# Designing a minibinder for an HxlR family regulator

The target is a DNA-binding transcriptional regulator of the HxlR family, from Actinomycetes, and the sequence shown may be one domain of it.

Target sequence: MPDYEHTCLIRGDGGQTLRAILDRICNKWTLLVVATLDQGTVRFTDLHQQIPGISQRMLTLTLRHLEHDGLVSRTVHAEVPPRVEYALTPTGKSLIPPALALAGWAIEHLPHIEASRAAHETRDRREPGRPRPTTSPAG

The site is mostly helical, with a short stretch of loop. An 84-residue minibinder faces it with helices 1 and 2.

Starting binder: SRDFIRLLRAIRRYVAYLAENGEEPSEDDVSEFLTFLKVLLNRLPPEEYEDGNDIYQAIKAGISSHDAESVLSQLDKWIKLASA

The two are predicted to dock like this:
């Protein structure tokens, strides 16, 4: 099979699929949901409470993507009210080591990143983003 | 466990940095720190879990009481345990 003919996987199926997976994996809510599920099987309401700031809509969307990607399993218990539980699949569990490495890197560099952003914000205030055209009075 | 210790040290350094500037981590940062600390806690060997959980709960309490010194002390304890 020529590699270019499988470029439709890269161009169409493979490329869009890989990019889509990377987009979902690098999503903050995805990493936090996966990290939270490392503890084991968790009810939806408990998961929502354990990730402050996530909306129910965002949690539902995130879990749907993870389920469709085969990273999370969903179980519905017919109770009143219904009990929905989530757990990592083996593939989902394999995402934990890279998530820990990324979190460690991000936190390690937080002070530098914050200082760099603050410095650029100060410079932008002193040197506004618009160039001074030749008609500029400050010119 | 290298990623384990790196994460603990990164959090410890960041909390210390903020405290020296009279600041505290944001609520979102705290939530994210605790989420990843919980991952580390749950990956401890069974014989270490109770001690690790005591440290985890003390970190949560220190954050809630705005006690950066207590948080740093508990992170140092955990780093020492993880390094043993």

Nothing here is measured in a laboratory: every structure and outcome is computed. All mutations are in the binder, and each mutant is compared with the parent sequence, the best design up to that point.

## Helix 1 and its neighbours on helix 2

What happens on mutating aspartate 3 to leucine, tyrosine 14 to leucine, tyrosine 17 to tryptophan and phenylalanine 36 to glycine?

Prediction: The mutant is expected to be a much weaker binder, and no reliable pose emerges. In the parent, Tyr14 hydrogen-bonds to target Glu114, both tyrosines touch target Pro111, and Phe36 covers target Leu32, Ala35 and Ala103. Glycine removes that cover and favors helices poorly, a plausible but unisolated cause.

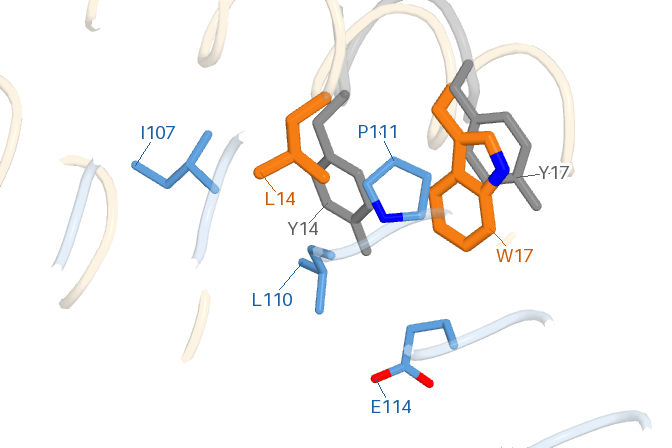
Tyrosine 14 to leucine and tyrosine 17 to tryptophan near target Leu110, Pro111 and Glu114, with old side chains gray, new ones orange and target residues blue. Here and below, any dashes link polar atoms that lie close in one sampled model; the discussion ignores those that don't recur across predictions.

How does the design fare with leucine 7 to phenylalanine, alanine 10 to glutamine and threonine 35 to isoleucine?

Prediction: Predicted affinity increases, and this becomes the parent. Leu7 touches only target Ala103, whereas Phe7 also reaches Leu100, Gly104 and Ile107. Gln10 hydrogen-bonds to target Glu108, and Ile35 trades target Leu32 for Ile51. Broader nonpolar packing may outweigh the loss of Arg6's salt bridge and Tyr14's hydrogen bond, though no mutation earns the credit alone.

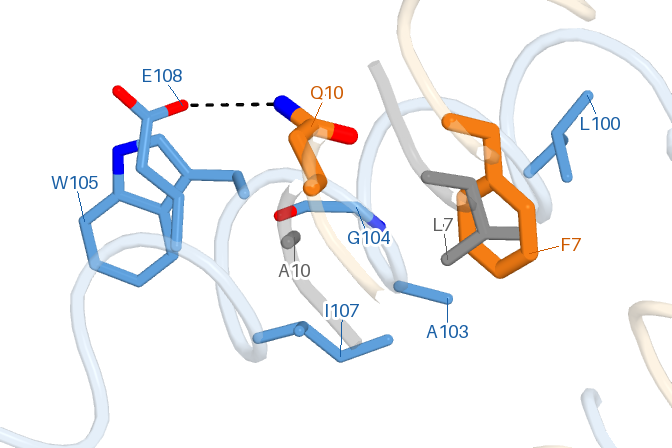
Leucine 7 to phenylalanine and alanine 10 to glutamine beside target Leu100, Ala103, Gly104, Ile107 and Glu108.

What about glutamine 10 to histidine by itself?

Prediction: It comes out behind in the prediction. His10 rests against target Gly104, Ile107 and Glu108 but lacks glutamine's hydrogen bond to Glu108. The flexible amide probably places its donor better than the rigid ring does.

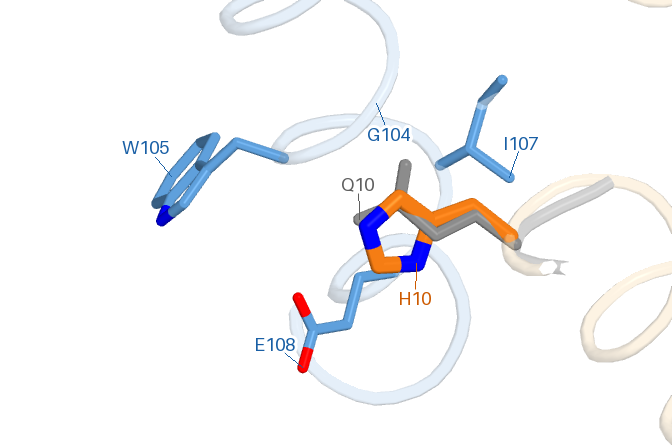
Glutamine 10 to histidine with target Gly104, Ile107 and Glu108.

## Along helix 2

What follows from glutamate 32 to isoleucine, asparagine 42 to tyrosine and arginine 43 to tyrosine?

Prediction: The combination is predicted to be deleterious. Two salt bridges disappear, from Glu32 to target Lys28 and from Arg43 to target Asp38. The tyrosines merely keep existing contacts with target Gln39 and Ile96, while Ile32 has no lasting partner. Lost charge pairing is a likely cost.

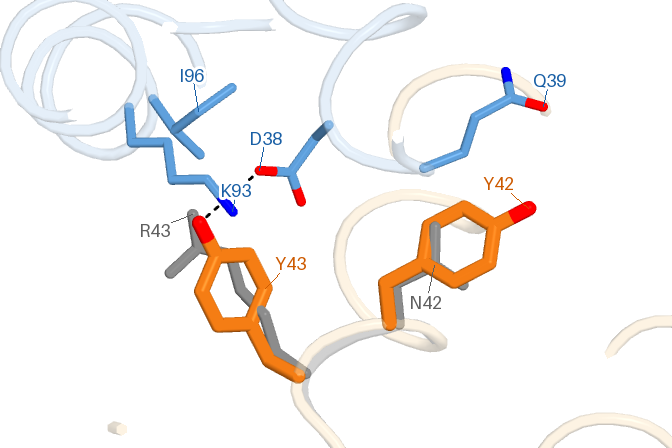
Arginine 43 to tyrosine and asparagine 42 to tyrosine near target Asp38, Gln39 and Ile96.

How do isoleucine 11 to arginine, phenylalanine 33 to leucine and asparagine 42 to tyrosine compare?

Prediction: This mutant is far inferior by the score. The binder adopts a different pose, with Tyr42 hydrogen-bonding to target Asp38 and touching Ile96 and Leu100. Phe33's packing and Ile11's light touch on target Ile107 both vanish, suggesting that the new contacts cannot make up for disturbing this nonpolar patch.

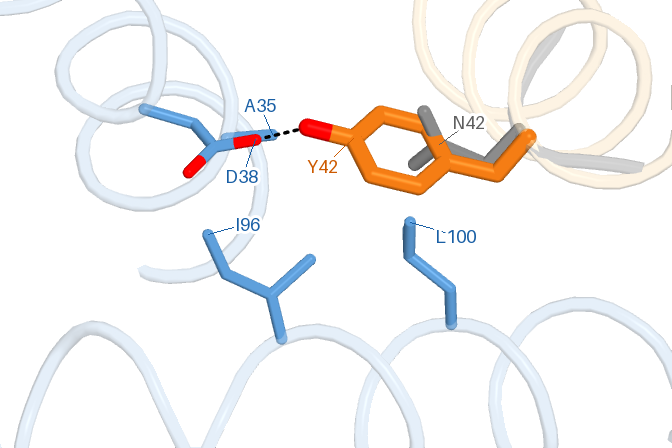
Asparagine 42 to tyrosine near target Asp38, Ile96 and Leu100, with the parent overlaid on the mutant's pose.

What is the effect of arginine 13 to threonine, tyrosine 17 to aspartate and isoleucine 35 to lysine?

Prediction: Predicted affinity decreases sharply, and the binder cannot be placed with confidence. Arg13 only grazes the target in the parent, but Tyr17 lies on target Pro111 and Ile35 on target Ala35 and Ile51. Charges probably suit these nonpolar surfaces poorly.

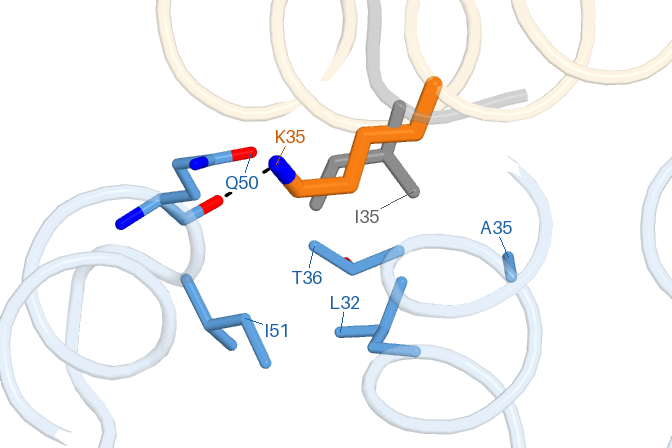
Isoleucine 35 to lysine near target Ala35, Thr36 and Ile51.

Next, what do arginine 6 to glutamine, glutamine 10 to methionine, glutamate 32 to proline and phenylalanine 36 to proline do?

Prediction: They fall far behind in the prediction, leaving the pose uncertain. Proline lacks the backbone hydrogen a helix needs, so helix 2 may distort. The mutant also gives up Phe36's broad packing and the amide that bonds to target Glu108.

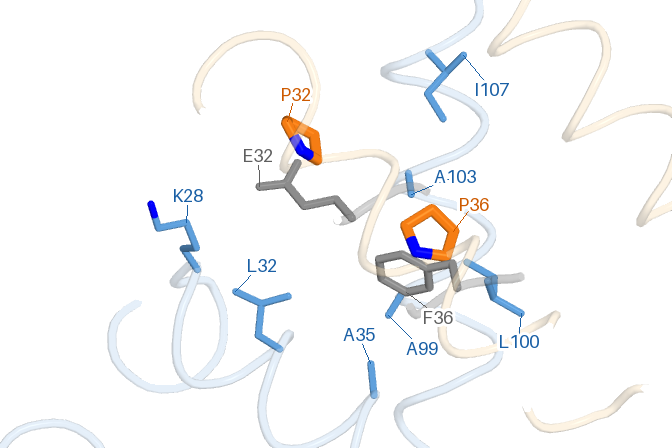
Phenylalanine 36 to proline and glutamate 32 to proline near target Lys28, Leu32, Leu100 and Ala103.

Where do arginine 13 to glutamate, tyrosine 17 to aspartate, glutamate 32 to lysine and phenylalanine 33 to lysine leave the design?

Prediction: A much weaker binder is expected. Lys32 touches target Trp29, Leu32 and Pro52 but cannot pair with Lys28 as glutamate does. Asp17 and Lys33 lose the aromatic contacts with target Pro111 and Ile107, and Phe7 slips off target Leu100. Exchanging rings for charges may loosen both helices' fit.

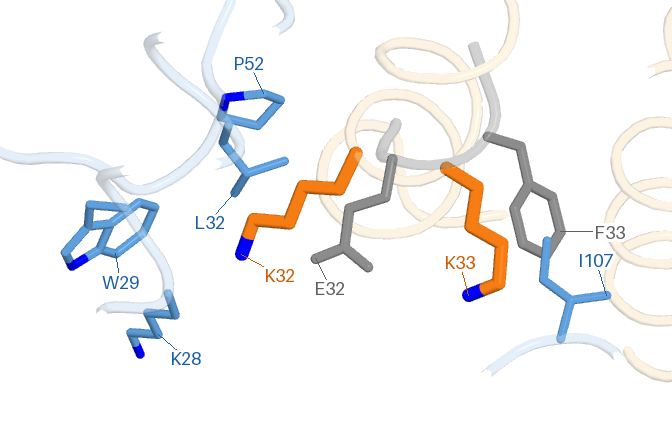
Glutamate 32 to lysine and phenylalanine 33 to lysine near target Lys28, Trp29, Leu32, Pro52 and Ile107.

What results from glutamine 10 to valine, arginine 13 to histidine, phenylalanine 36 to isoleucine and valine 39 to tyrosine?

Prediction: The set is predicted to be strongly deleterious, and yields no trustworthy pose. Valine's side chain cannot hydrogen-bond to target Glu108, isoleucine may not fill Phe36's space, and tyrosine may crowd target Ala35 and Asp38, where Val39 sits. These possibilities cannot be separated here.

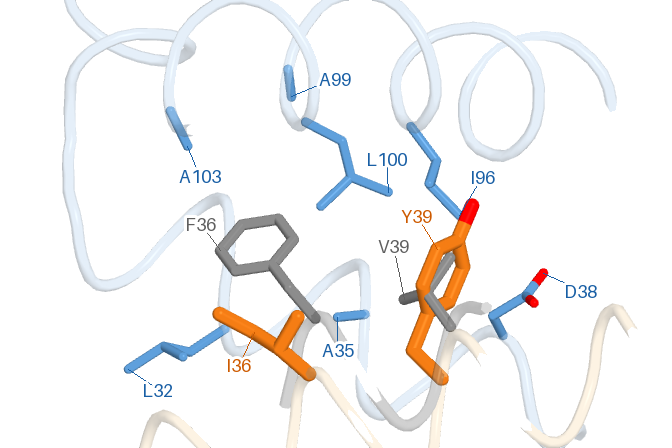
Phenylalanine 36 to isoleucine and valine 39 to tyrosine near target Ala35, Asp38, Leu100 and Ala103.

## The start of helix 2 and the target loop

How does the mutant with aspartate 29 to asparagine, serine 31 to alanine and valine 39 to alanine perform?

Prediction: It is predicted to be neutral, so the parent stays. Asn29 brushes target Leu110 just as aspartate does, and Ala31 keeps the contact with target Pro52. Ala39 largely withdraws from target Ala35 and Asp38, while Asn42 gains contact with Asp38. Neither serine's hydroxyl nor valine's bulk seems essential.

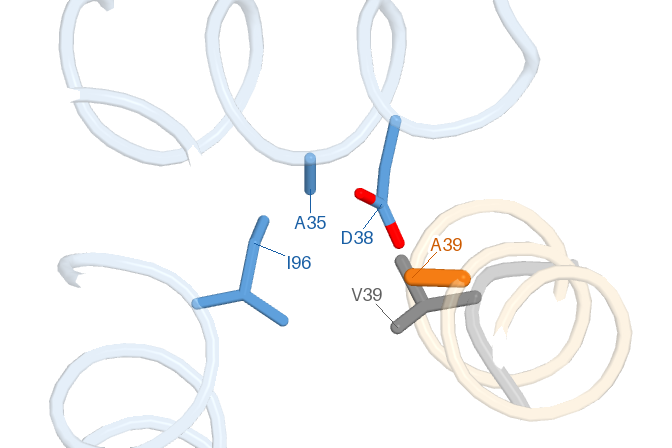
Valine 39 to alanine beside target Ala35 and Asp38.

What if the mutations are arginine 2 to glycine, valine 30 to alanine and isoleucine 35 to arginine?

Prediction: Predicted affinity decreases greatly. Positions 2 and 30 have no persistent target contact before or after. Arg35 leaves target Ala35 and Ile51 for Trp29 and Leu32, and hydrogen-bonds to the Pro52 backbone, while Ser31 loses Pro52. A long, charged side chain at position 35 is the likeliest culprit, though the others could affect folding.

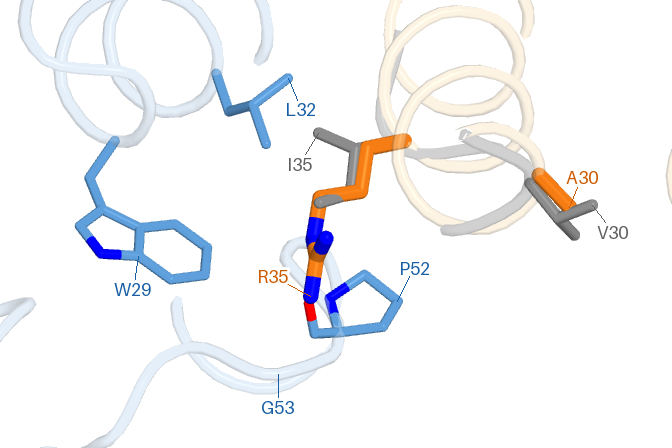
Isoleucine 35 to arginine and valine 30 to alanine near target Trp29, Leu32 and Pro52, with the parent overlaid on the mutant's pose.

What does serine 31 to phenylalanine do alone?

Prediction: It comes out far behind in the prediction. Both side chains touch target Pro52, so the contacts do not explain the drop. Since alanine appears tolerated here, the ring may simply be too large.

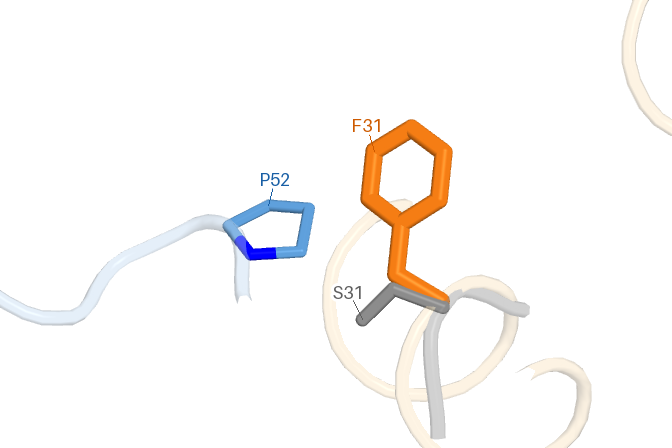
Serine 31 to phenylalanine next to target Pro52.

And aspartate 29 to isoleucine alone?

Prediction: This mutant is expected to be a stronger binder and takes over as parent. Ile29 settles against target Leu110, which aspartate hardly reaches, and Arg13 gains a salt bridge to target Glu108. The mutant containing Asn29 shows no gain, so nonpolar packing probably matters more than removing the charge.

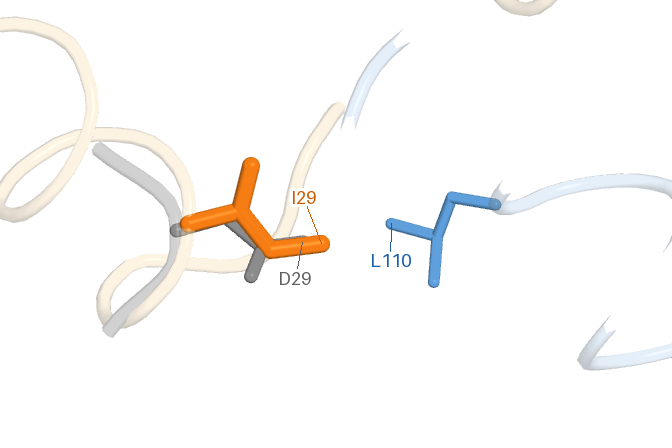
Aspartate 29 to isoleucine next to target Leu110.

## Around target Leu100 and the interface edges

What comes of aspartate 3 to proline, phenylalanine 4 to serine, isoleucine 11 to valine and arginine 13 to asparagine?

Prediction: The mutant is superior by the score, and all four mutations carry forward. The contacts offer no explanation. Ser4 loses target Leu100, Val11 only skims target Ile107, Asn13 drops the salt bridge to target Glu108, and Arg43 leaves target Ile96. Pro3 remains marginal to the interface, in a first helical turn where proline is often tolerated.

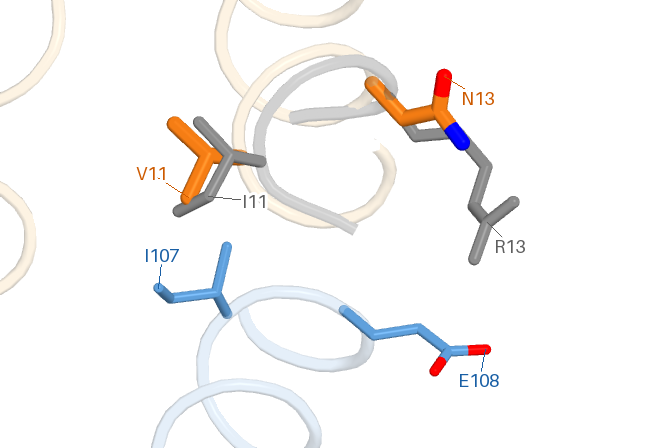
Isoleucine 11 to valine and arginine 13 to asparagine near target Ile107 and Glu108.

How do phenylalanine 7 to isoleucine, isoleucine 35 to valine and phenylalanine 36 to tyrosine fare?

Prediction: They are far inferior by the score. Ile7 retains only target Gly104, Val35 loses target Thr36 and Ile51, and Leu40 parts from target Leu100. Tyr36 keeps similar packing but brings a hydroxyl into nonpolar surroundings. Although Glu32 regains its salt bridge to target Lys28, the smaller side chains probably leave the centre underfilled.

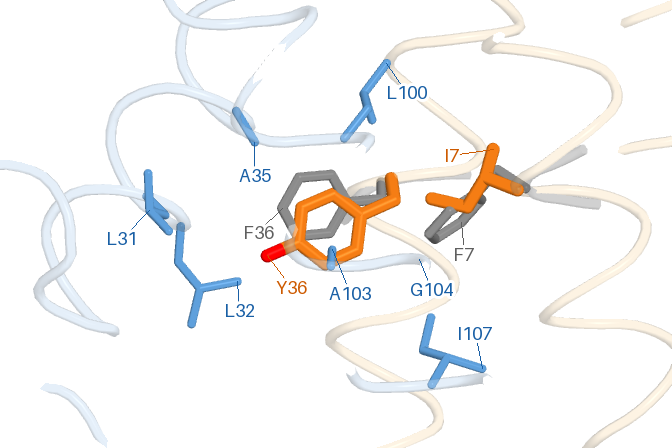
Phenylalanine 36 to tyrosine and phenylalanine 7 to isoleucine near target Ala35, Leu100, Ala103 and Gly104.

What about phenylalanine 7 to leucine, leucine 40 to methionine and arginine 43 to lysine?

Prediction: Predicted affinity decreases steeply. Leu7 holds target Leu100 and Ala103 but misses Gly104 and Ile107, and Met40 loses Leu100. Lys43 preserves the salt bridge to target Asp38, so reduced packing is the more likely cause.

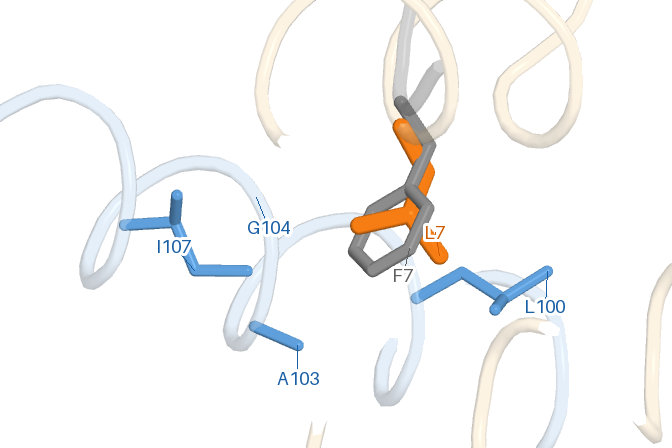
Phenylalanine 7 to leucine with target Leu100, Ala103, Gly104 and Ile107.

What is the outcome of glutamate 32 to glutamine?

Prediction: Predicted affinity is about unchanged, and the parent is kept. Gln32 lies on target Leu32 as glutamate does. Binder Asp28 picks up a salt bridge to target Lys28, while Ile35 loses target Thr36. A charge at position 32 appears dispensable in this parent.

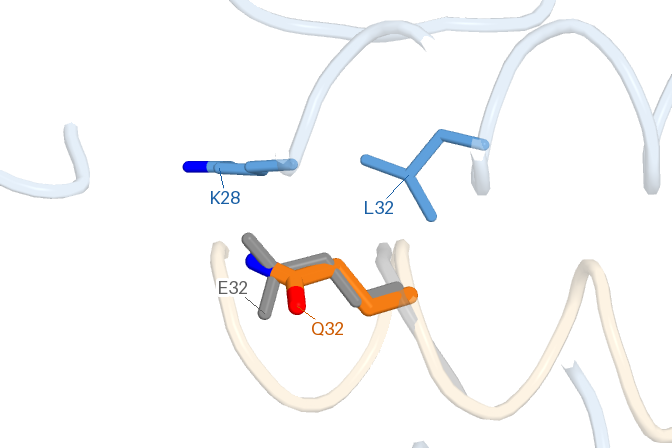
Glutamate 32 to glutamine near target Lys28 and Leu32.

## The whole interface

The best design carries Pro3, Ser4, Phe7, Gln10, Val11, Asn13, Ile29 and Ile35. It has a confidently modelled interface and is expected to be a much stronger binder than the starting design.

Final binder: SRPSIRFLRQVRNYVAYLAENGEEPSEDIVSEFLIFLKVLLNRLPPEEYEDGNDIYQAIKAGISSHDAESVLSQLDKWIKLASA

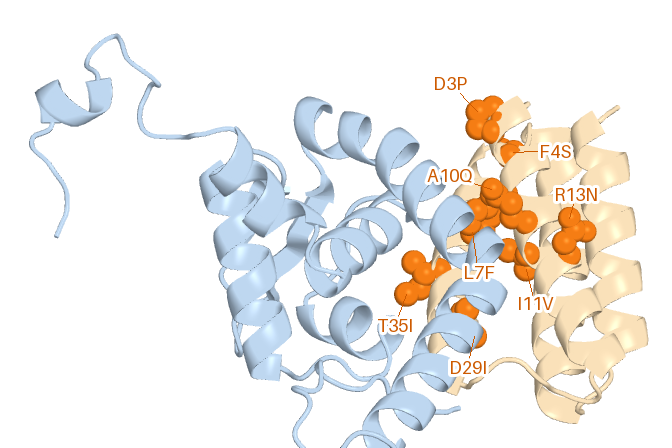
The final complex, with the target pale blue, the binder pale orange and side chains that differ from the start as orange spheres.

The predictions favor a well-filled nonpolar centre. Binder Phe7 spans target Leu100, Ala103, Gly104 and Ile107, with Phe36 and Leu40 joining it at Leu100. Isoleucine suits position 35, against target Ala35, Thr36 and Ile51, and position 29, against target Leu110. Tyr14 and Tyr17 cover target Pro111, though neither is tested alone.

At the edges, the predictions favor glutamine at position 10 to hydrogen-bond with target Glu108, a positive side chain at 43 for target Asp38, and a small one at 31 beside target Pro52. Position 32 accepts glutamate or glutamine.

They disfavor bulk at position 31 and histidine at 10. With less certainty, because these mutations come in groups, they also argue against shrinking 7, 35 or 36, placing charges at 17, 33 or 35, and putting proline or glycine within helix 2.